# Mutating a minibinder against a Rieske 2Fe-2S domain-containing protein

The target is a Rieske 2Fe-2S domain-containing protein from Chloroflexota.

Target sequence: MTPEKQPSRRARSQRRIPVAPLSDFPPGTRMEVKVGRVLIAVFNVDGEFFALFGRCPHQSAPLSRGRLQGTVICNADTCWETQWAHEGEVLVCPGHGMEYNVRSGKAFGYDLKLRTYEVVVEDGQVIIVM

Starting binder sequence: QLRVLSAELRRDEDGRLILTVRFAEGDLQVRLELRRDPDDDSLVRGSVQIEPEPDNVEEVLLAAFRIAAERYAAAQ

The two are predicted to dock like this:
């Protein structure tokens, strides 16, 4: 009896979800995409695309409706002086003002992180890879 | 440039430390939950609410957070 081992038993099957033609997704805009039951918010930030799980875990507010801005930091690197930082990278949840780094999904001030998704542009199409 | 009308640091019913600042300009109210960032131990806010929406969010938040740092230090 020789039970079969599966060393890479689930070769990762990536899904490629078309979002929009690049021409329809200019810088400074955003889109919301539903993939099954998952809501994904996609942002074009100065020609770079970022995709995040589209609901704030705190109150389930839709993150595609959040503002992108900077935030205040004050730490040892700033010699404990307040500075405006992360301009254009801080997604503010429209619910209760939770702040997330749009690049990483990391919440400021909390130990939590939104799932992020890879975005590619191929043949003039914006595509989520998941 | 922003004139402070009031600034109150209180704990809410859930034990969270909340700074509320009112500025004369635009009748702005800023509400900051204050805490330490778990990753870099900075003094940050856990949430930010500003009403009404300001013309310059950077100016308003910098002013409010400077007050937060002062009030937090005074409460030690």
């Amino acid at each position: 009896m020789t039970p079969e081992k599966q060393p890479s038993r689930r070769a990762r099957s990536q899904r490629r979800i078309p979002v929009a033609p690049l021409s329809d997704f200019p810088p400074g805009t955003r889109m919301e995409v539903k993939v099954g039951r998952v809501l994904i918010a996609v942002f074009n930030v100065d020609g770079e695309f970022f995709a995040l799980f589209g609901r704030c875990p705190h109150q389930s507010a839709p993150l595609s409706r959040g503002r992108l801005q900077g935030t205040v930091i004050c730490n040892a690197d700033t010699c404990w002086e307040t500075q405006w930082a992360h301009e254009g990278e801080v997604l503010v949840c429209p619910g209760h003002g939770m702040e997330y780094n749009v690049r990483s999904g990391k919440a400021f001030g909390y130990d939590l992180k939104l799932r992020t998704y890879e975005v590619v542009v191929e043949d003039g199409q914006v595509i989520i890879v998941m | 440039q922003l004139r402070v009308l009031s600034a109150e640091l209180r704990r809410d019913e859930d034990g969270r430390l909340i700074l509320t600042v009112r500025f004369a300009e635009g009748d702005l109210q800023v509400r900051l939950e204050l805490r330490r960032d778990p990753d870099d131990d900075s003094l940050v806010r856990g949430s930010v609410q500003i009403e009404p929406e300001p013309d310059n969010v950077e100016e308003v938040l910098l002013a409010a957070f400077r007050i937060a740092a002062e009030r937090y230090a005074a409460a030690q």

All the structures and outcomes described here are computed predictions, and none has been measured in an experiment.

1. The first trial gives the binder threonine in place of Asp40 and arginine in place of Glu58. Asp40, in a loop, grazes the target's Asn75, while Glu58, on the helix, rests against the target's Trp84 near the like-charged Glu87. The variant ranks worse, so the starting design stays. It cannot be placed reliably on the target, which leaves no contacts to show which mutation is responsible.

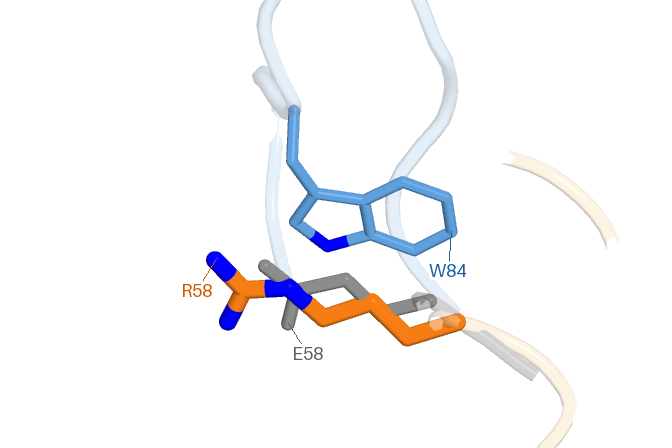
Arginine in place of binder Glu58 beside target Trp84, with the old side chain gray, the new one orange and the target blue. Dashes in these pictures mark polar contacts in a single prediction; the discussion ignores those that don't recur across predictions.

2. Next the binder gets serine in place of Gly46, on its fourth strand, and proline in place of Val57, on its helix. Gly46 lightly meets the target's Phe108 and Tyr110, and Val57 sits against the target's Gln69 and Trp84. This pair also ranks worse than the start, with an uncertain binding position. Proline lacks a backbone amide hydrogen and may disturb the helix, though serine could equally crowd the strand.

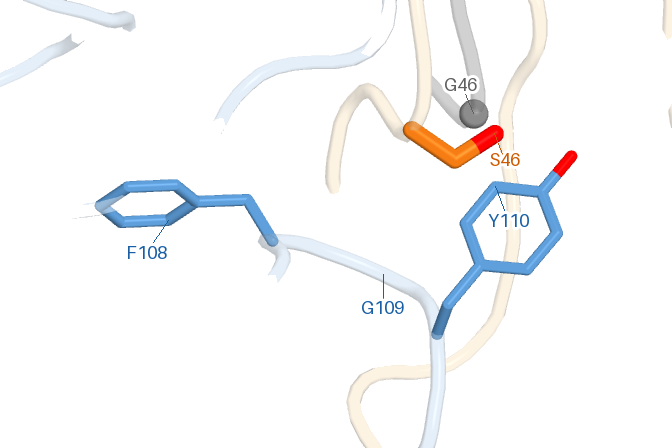
Serine in place of binder Gly46, with target Phe108, Gly109 and Tyr110.

3. Both mutations are on the binder's helix: methionine in place of Glu58, which contacts target Trp84, and asparagine in place of Arg66, which contacts target Thr82. The result ranks far worse than the start and yields no trustworthy complex. Asparagine is a poor helix former and may not reach as far as arginine, but its effect cannot be separated from that of removing the charge at 58.

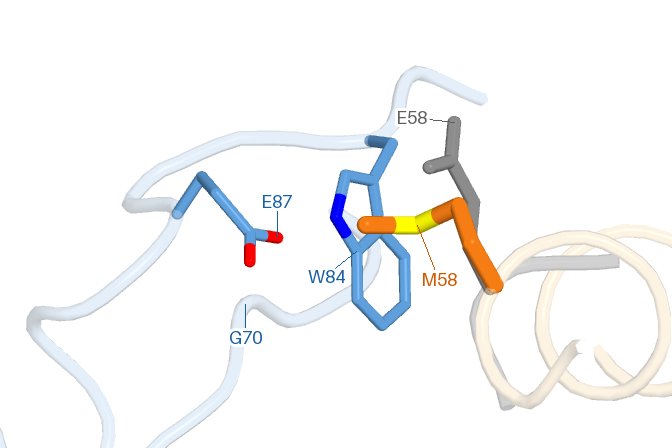
Methionine in place of binder Glu58, overlaid on the earlier design's pose, with target Gly70, Trp84 and Glu87.

4. This trial puts alanine in place of Asp40 and asparagine in place of Ser47. The binder's Asp40 only brushes target Asn75, and Ser47, on the fourth strand, skims the target's His96, Gly97, Met98 and Tyr110. Against the start, it ranks worse. Its placement is unresolved, so the cause is unclear. Both replacements of Asp40 have accompanied a decline, but each came with another mutation.

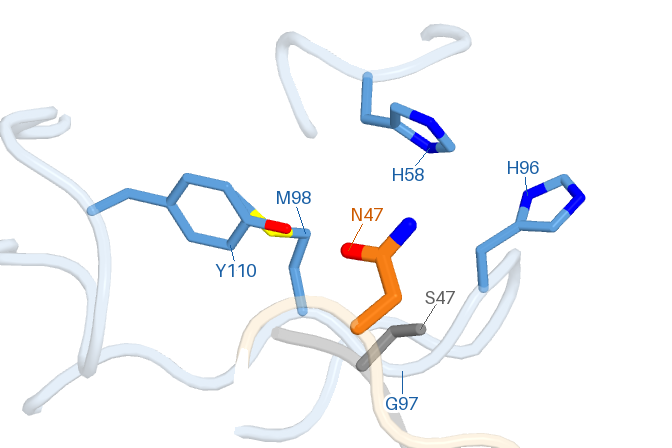
Asparagine in place of binder Ser47, among target His58, His96, Gly97, Met98 and Tyr110.

5. The binder's third strand takes tryptophan in place of Glu33 and isoleucine in place of Arg36. Glu33 hydrogen-bonds to target Tyr110, and Arg36 has only marginal contact with target Gly109. The design ranks worse, and the start remains the best design so far. No dependable pose emerges. Exchanging charged residues for bulky hydrophobic ones may suit this strand poorly, though either mutation could be the cause.

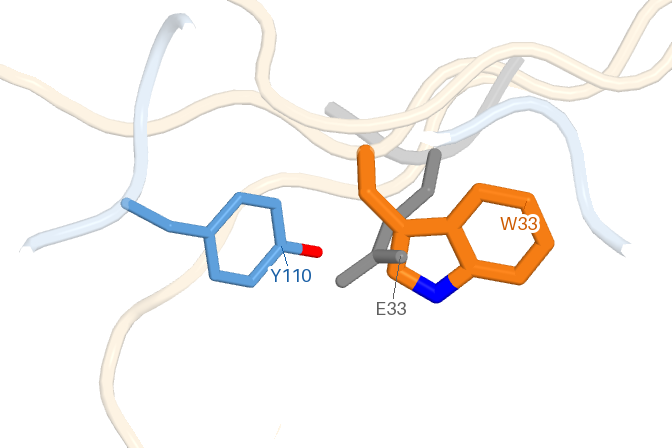
Tryptophan in place of binder Glu33, next to target Tyr110.

6. Now the binder has tyrosine in place of Glu53 and histidine in place of Phe65. Glu53, in the loop before the helix, forms a salt bridge with target Arg67, and Phe65, on the helix, lies against the target's Val72 and Thr82. The pair ranks better, and both mutations are carried forward. Tyr53 lies against Arg67 and adds a hydrogen bond to target Gln69, while His65 retains the contact with Val72. An aromatic ring with a polar tip plausibly makes up for the lost salt bridge, although the histidine may contribute too.

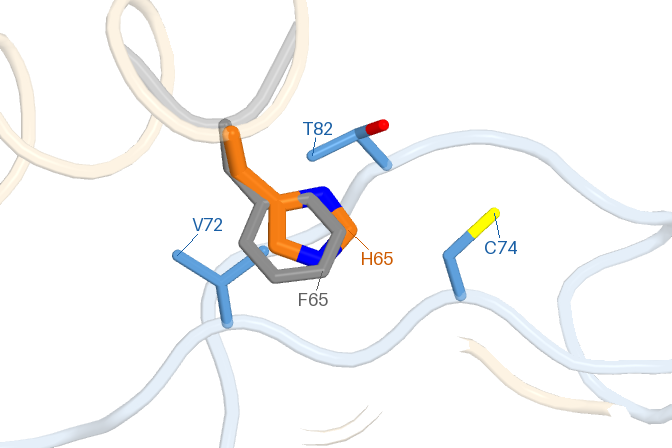
Histidine in place of binder Phe65, with target Val72, Cys74 and Thr82.

7. On that new background, the helix receives methionine in place of Glu58 and tyrosine in place of Leu62. Glu58 leans on target Trp84, and Leu62 nestles among the target's Val72, Thr82 and Gln83. This variant ranks far worse than the best design so far, and its position on the target is uncertain. Tyrosine may be too large for the leucine's site, but methionine at 58 has now appeared in two large declines.

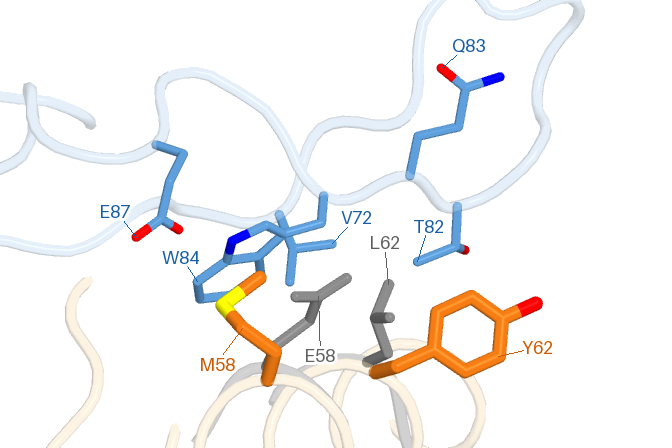
Tyrosine in place of binder Leu62 and methionine in place of Glu58, overlaid on the earlier design's pose, with target Val72, Thr82, Gln83, Trp84 and Glu87.

8. The only mutation here is valine in place of Tyr53, the binder loop residue that contacts target Arg67 and hydrogen-bonds to target Gln69. Valine ranks worse, so tyrosine stays. There is no reliable complex to inspect, but the comparison does isolate this position. A short, branched side chain cannot make that hydrogen bond and probably offers the arginine less surface.

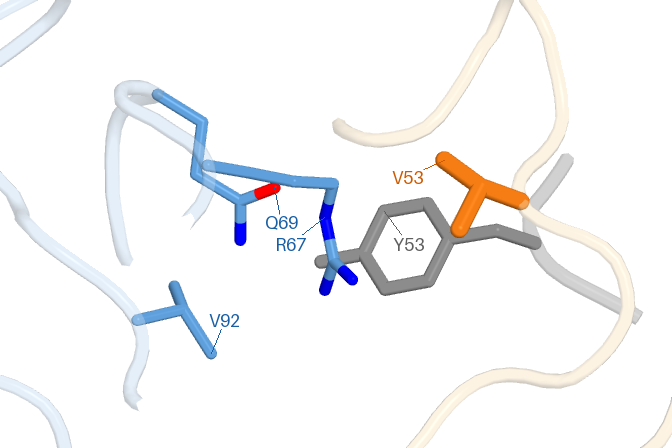
Valine in place of binder Tyr53, with target Arg67, Gln69 and Val92.

9. Another single mutation puts valine in place of Glu33, whose side chain hydrogen-bonds to target Tyr110. The ranking is essentially unchanged, and glutamate is retained. Val33 makes no persistent contact with the target, so the hydrogen bond looks dispensable, or is offset by valine's preference for strands. The decline in trial 5 therefore more likely came from the tryptophan's bulk or the change at 36 than from losing this bond.

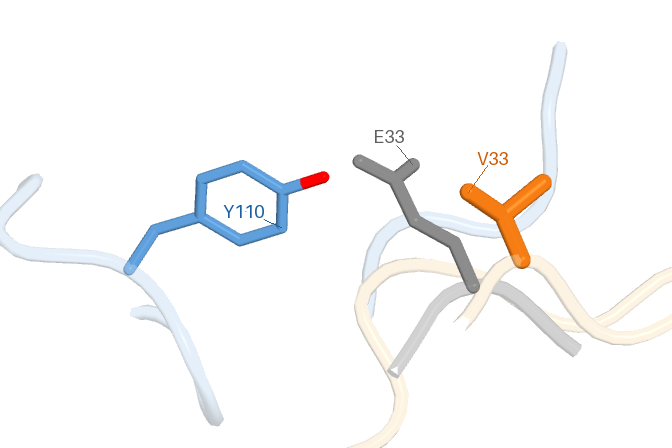
Valine in place of binder Glu33, next to target Tyr110.

10. This trial combines tyrosine in place of Arg35 with leucine in place of Glu58. From the binder's third strand, Arg35 hydrogen-bonds to the backbone of target Gly109, while Glu58 sits against target Trp84. The combination ranks far worse and is dropped, with no well-defined pose. A rigid tyrosine may be unable to reach the backbone as the flexible arginine does, and once again a hydrophobic residue at 58 shares the suspicion.

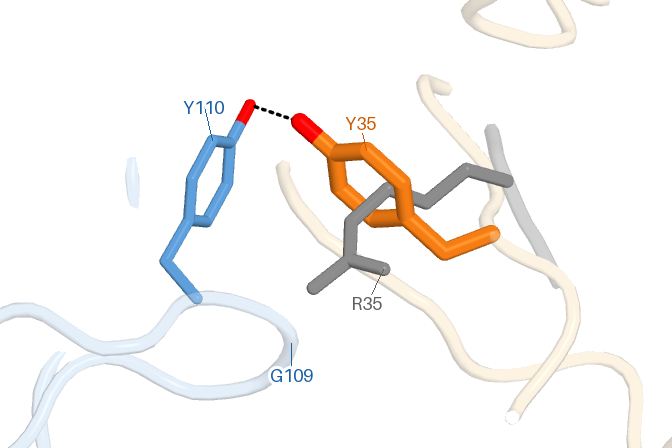
Tyrosine in place of binder Arg35, with target Gly109 and Tyr110.

11. The binder now takes leucine in place of Val48 and aspartate in place of Glu58. Val48, on the fourth strand, pairs its backbone with target Gly97 and touches target Glu99; Glu58 contacts target Trp84 near Glu87. The variant ranks about level with the best design so far and is not adopted. Leu48 keeps the backbone bond and Asp58 still meets Trp84. The Glu99 contact goes, as does that of binder Gln49 with target His96, but so does the close approach of like charges. These effects may cancel, or each may simply be small.

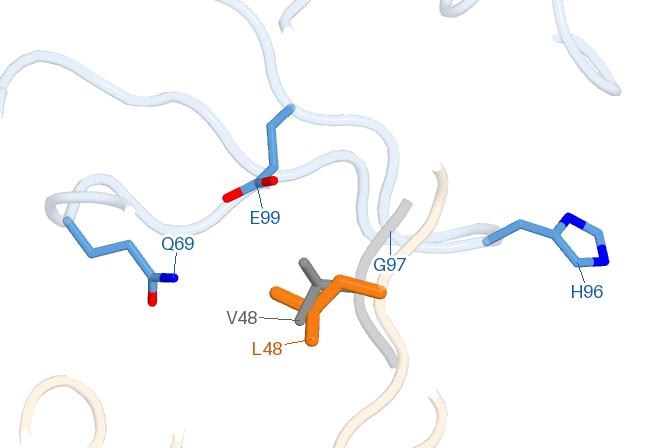
Leucine in place of binder Val48, with target Gln69, His96, Gly97 and Glu99.

12. Here the mutations are alanine in place of Ser47, which skims the target's His96, Gly97 and Met98, and arginine in place of Glu58, the neighbour of target Trp84 and Glu87. Together they rank better, and both are kept. Ala47 settles against Met98, and its backbone hydrogen-bonds to target Tyr110. Arg58 holds the Trp84 contact without the like-charge pairing, and the binder's Asp37 and Pro38 gain contacts with target Gly109. Closer packing and less repulsion are both plausible reasons. Arginine also appeared in trial 1, so it does not guarantee a gain.

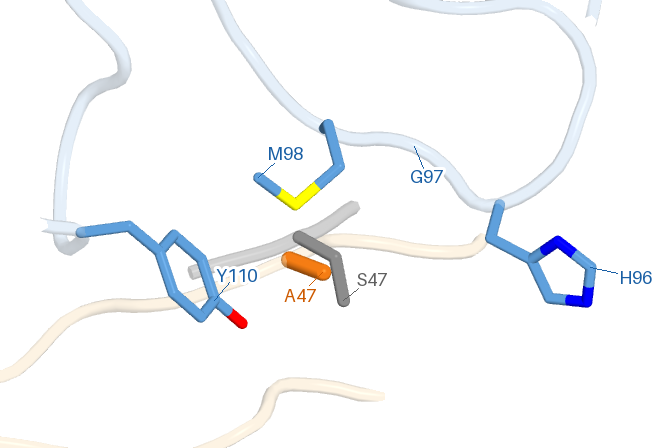
Alanine in place of binder Ser47, with target His96, Gly97, Met98 and Tyr110.

13. The next variant has threonine in place of Arg36, which just reaches target Gly109, and leucine in place of Arg58, which lies against target Trp84. It ranks far worse, so both arginines stay. With no reliable pose, the evidence is indirect: every trial with methionine or leucine at 58 has fallen sharply, whatever the accompanying mutation. That position seems to prefer a charged side chain despite its aromatic neighbour.

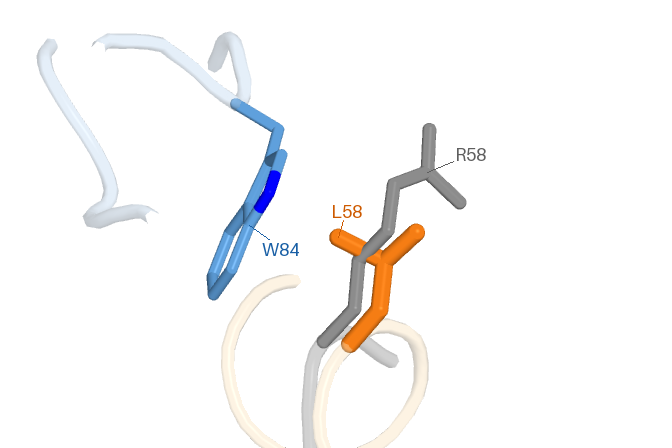
Leucine in place of binder Arg58, beside target Trp84.

14. This trial puts proline in place of Arg45, on the binder's fourth strand. The arginine hydrogen-bonds to the target's Thr71 and Val72 backbone, forms a salt bridge with its Glu99, and touches its Phe108 and Gly109. The mutant ranks far better and becomes the best design so far. Pro45 simply rests on Val72, while binder Leu43 gains a backbone pairing with target Cys74, Ser42 a hydrogen bond to target Asn75, and Arg35 closer contact with Gly109. Hydrogen bonds from binder Asp40 to Asn75 and from Ala47 to target Tyr110 disappear. A compact, rigid residue probably lets the strand seat better, outweighing the polar contacts given up.

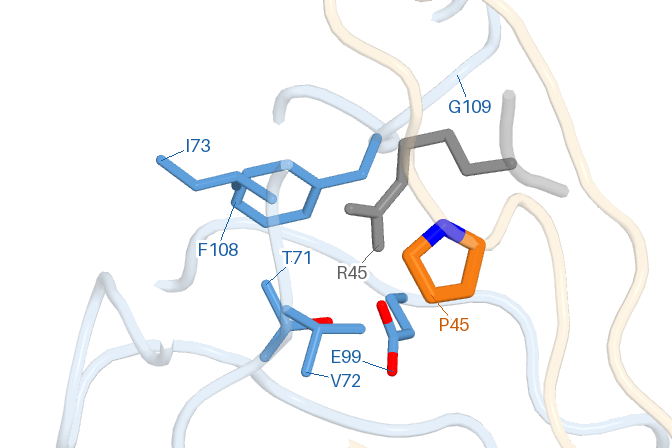
Proline in place of binder Arg45, with target Thr71, Val72, Ile73, Glu99, Phe108 and Gly109.

15. The binder next receives asparagine in place of Asp41 and alanine in place of Val57. Asp41, on the fourth strand, grazes target Trp80, and Val57 now only brushes target Gln69. The pair ranks far worse and is discarded. Asn41 still grazes Trp80, Ala57 has no lasting target contact, and binder Val48 gains contact with target Glu99. These small shifts do not explain so large a decline; the cause may lie within the binder's own fold.

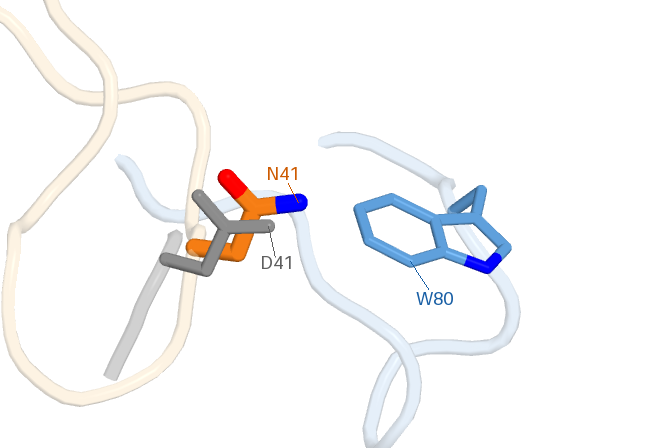
Asparagine in place of binder Asp41, beside target Trp80.

16. Adjacent binder residues change, with phenylalanine in place of Pro45 and serine in place of Gly46. Pro45 rests on target Val72, and Gly46 lies just within reach of the target's Gly97, Met98, Glu99, Phe108 and Tyr110. Compared with the best design so far, this ranks far worse. Phe45 finds no stable partner. Ser46 hydrogen-bonds to the Phe108 backbone and contacts Tyr110, but the binder's Asp37 and Pro38 lose their hold on target Gly109. Added bulk may displace that neighbouring segment, and losing the proline probably costs something as well.

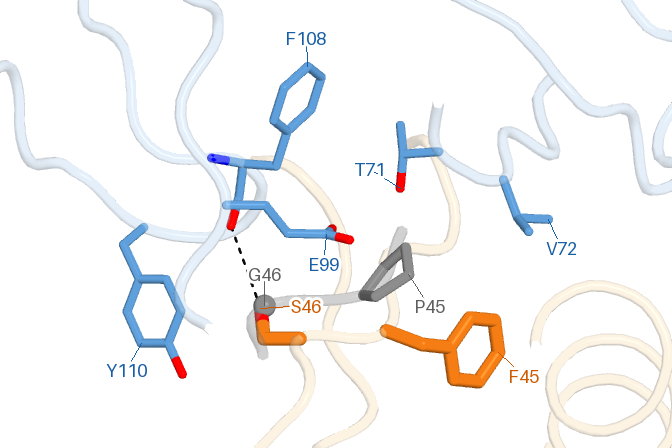
Serine in place of binder Gly46 and phenylalanine in place of Pro45, with target Thr71, Val72, Glu99, Phe108 and Tyr110.

17. This trial uses isoleucine in place of Gly46, which faces the target around Glu99 and Phe108, and phenylalanine in place of Arg58, which contacts target Trp84. It too ranks far worse and is not kept. Ile46 pairs its backbone with Glu99 and presses on the target's Phe108, Gly109 and Tyr110, while Phe58 still meets Trp84. However, binder Glu33 loses its bond to Tyr110, and Asp37 lets go of Gly109. As in trial 16, a side chain at 46 may gain local contacts at the third strand's expense, though the hydrophobic residue at 58 could also be responsible.

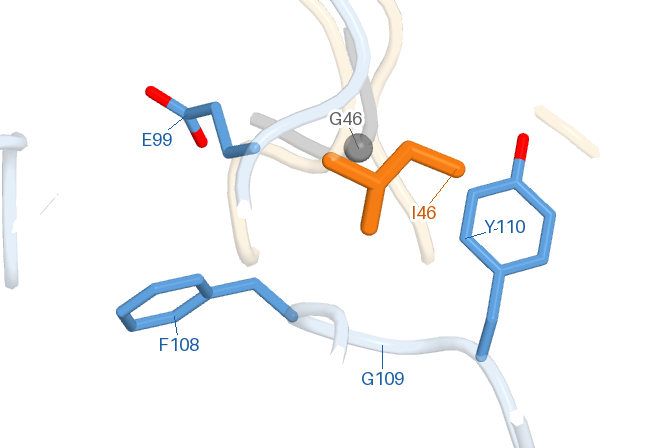
Isoleucine in place of binder Gly46, with target Glu99, Phe108, Gly109 and Tyr110.

The best design overall comes from trial 14 and differs from the start by Pro45, Ala47, Tyr53, Arg58 and His65. It ranks far better than the starting design, and its interface is predicted with confidence.

Final binder sequence: QLRVLSAELRRDEDGRLILTVRFAEGDLQVRLELRRDPDDDSLVPGAVQIEPYPDNVREVLLAAHRIAAERYAAAQ

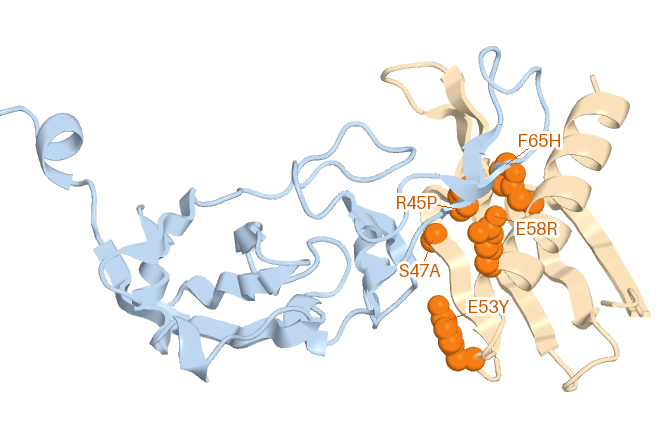
The whole final complex, with the target pale blue, the binder pale orange and the side chains that differ from the start as orange spheres.

For this target, the predictions favor a binder strand that pairs backbone to backbone, through Leu43 with target Cys74 and Val48 with target Gly97. Small residues suit the middle of that strand: proline at 45 against target Val72, glycine at 46, and alanine at 47 against target Met98. Of these, only proline's benefit is shown in isolation. Alongside, the binder's Arg35 and Asp37 offer polar groups to the backbone of target Gly109, and Asp37 and Asp39 complement target Lys106. Position 53 favors tyrosine over valine, probably because it engages both Arg67 and Gln69 of the target.

On the binder's helix, the favored design sets hydrophobic Leu61 and Leu62 against target Trp84, with a charged residue at 58 beside them and His65 and Arg66 at target Thr82. The predictions argue against hydrophobic residues at 58, any of the tested side chains at 46, tyrosine at 35 or 62, and proline or alanine at 57, though all of these warnings rest on paired mutations. Above all, they favor a closely seated strand, even at the price of side-chain salt bridges and hydrogen bonds.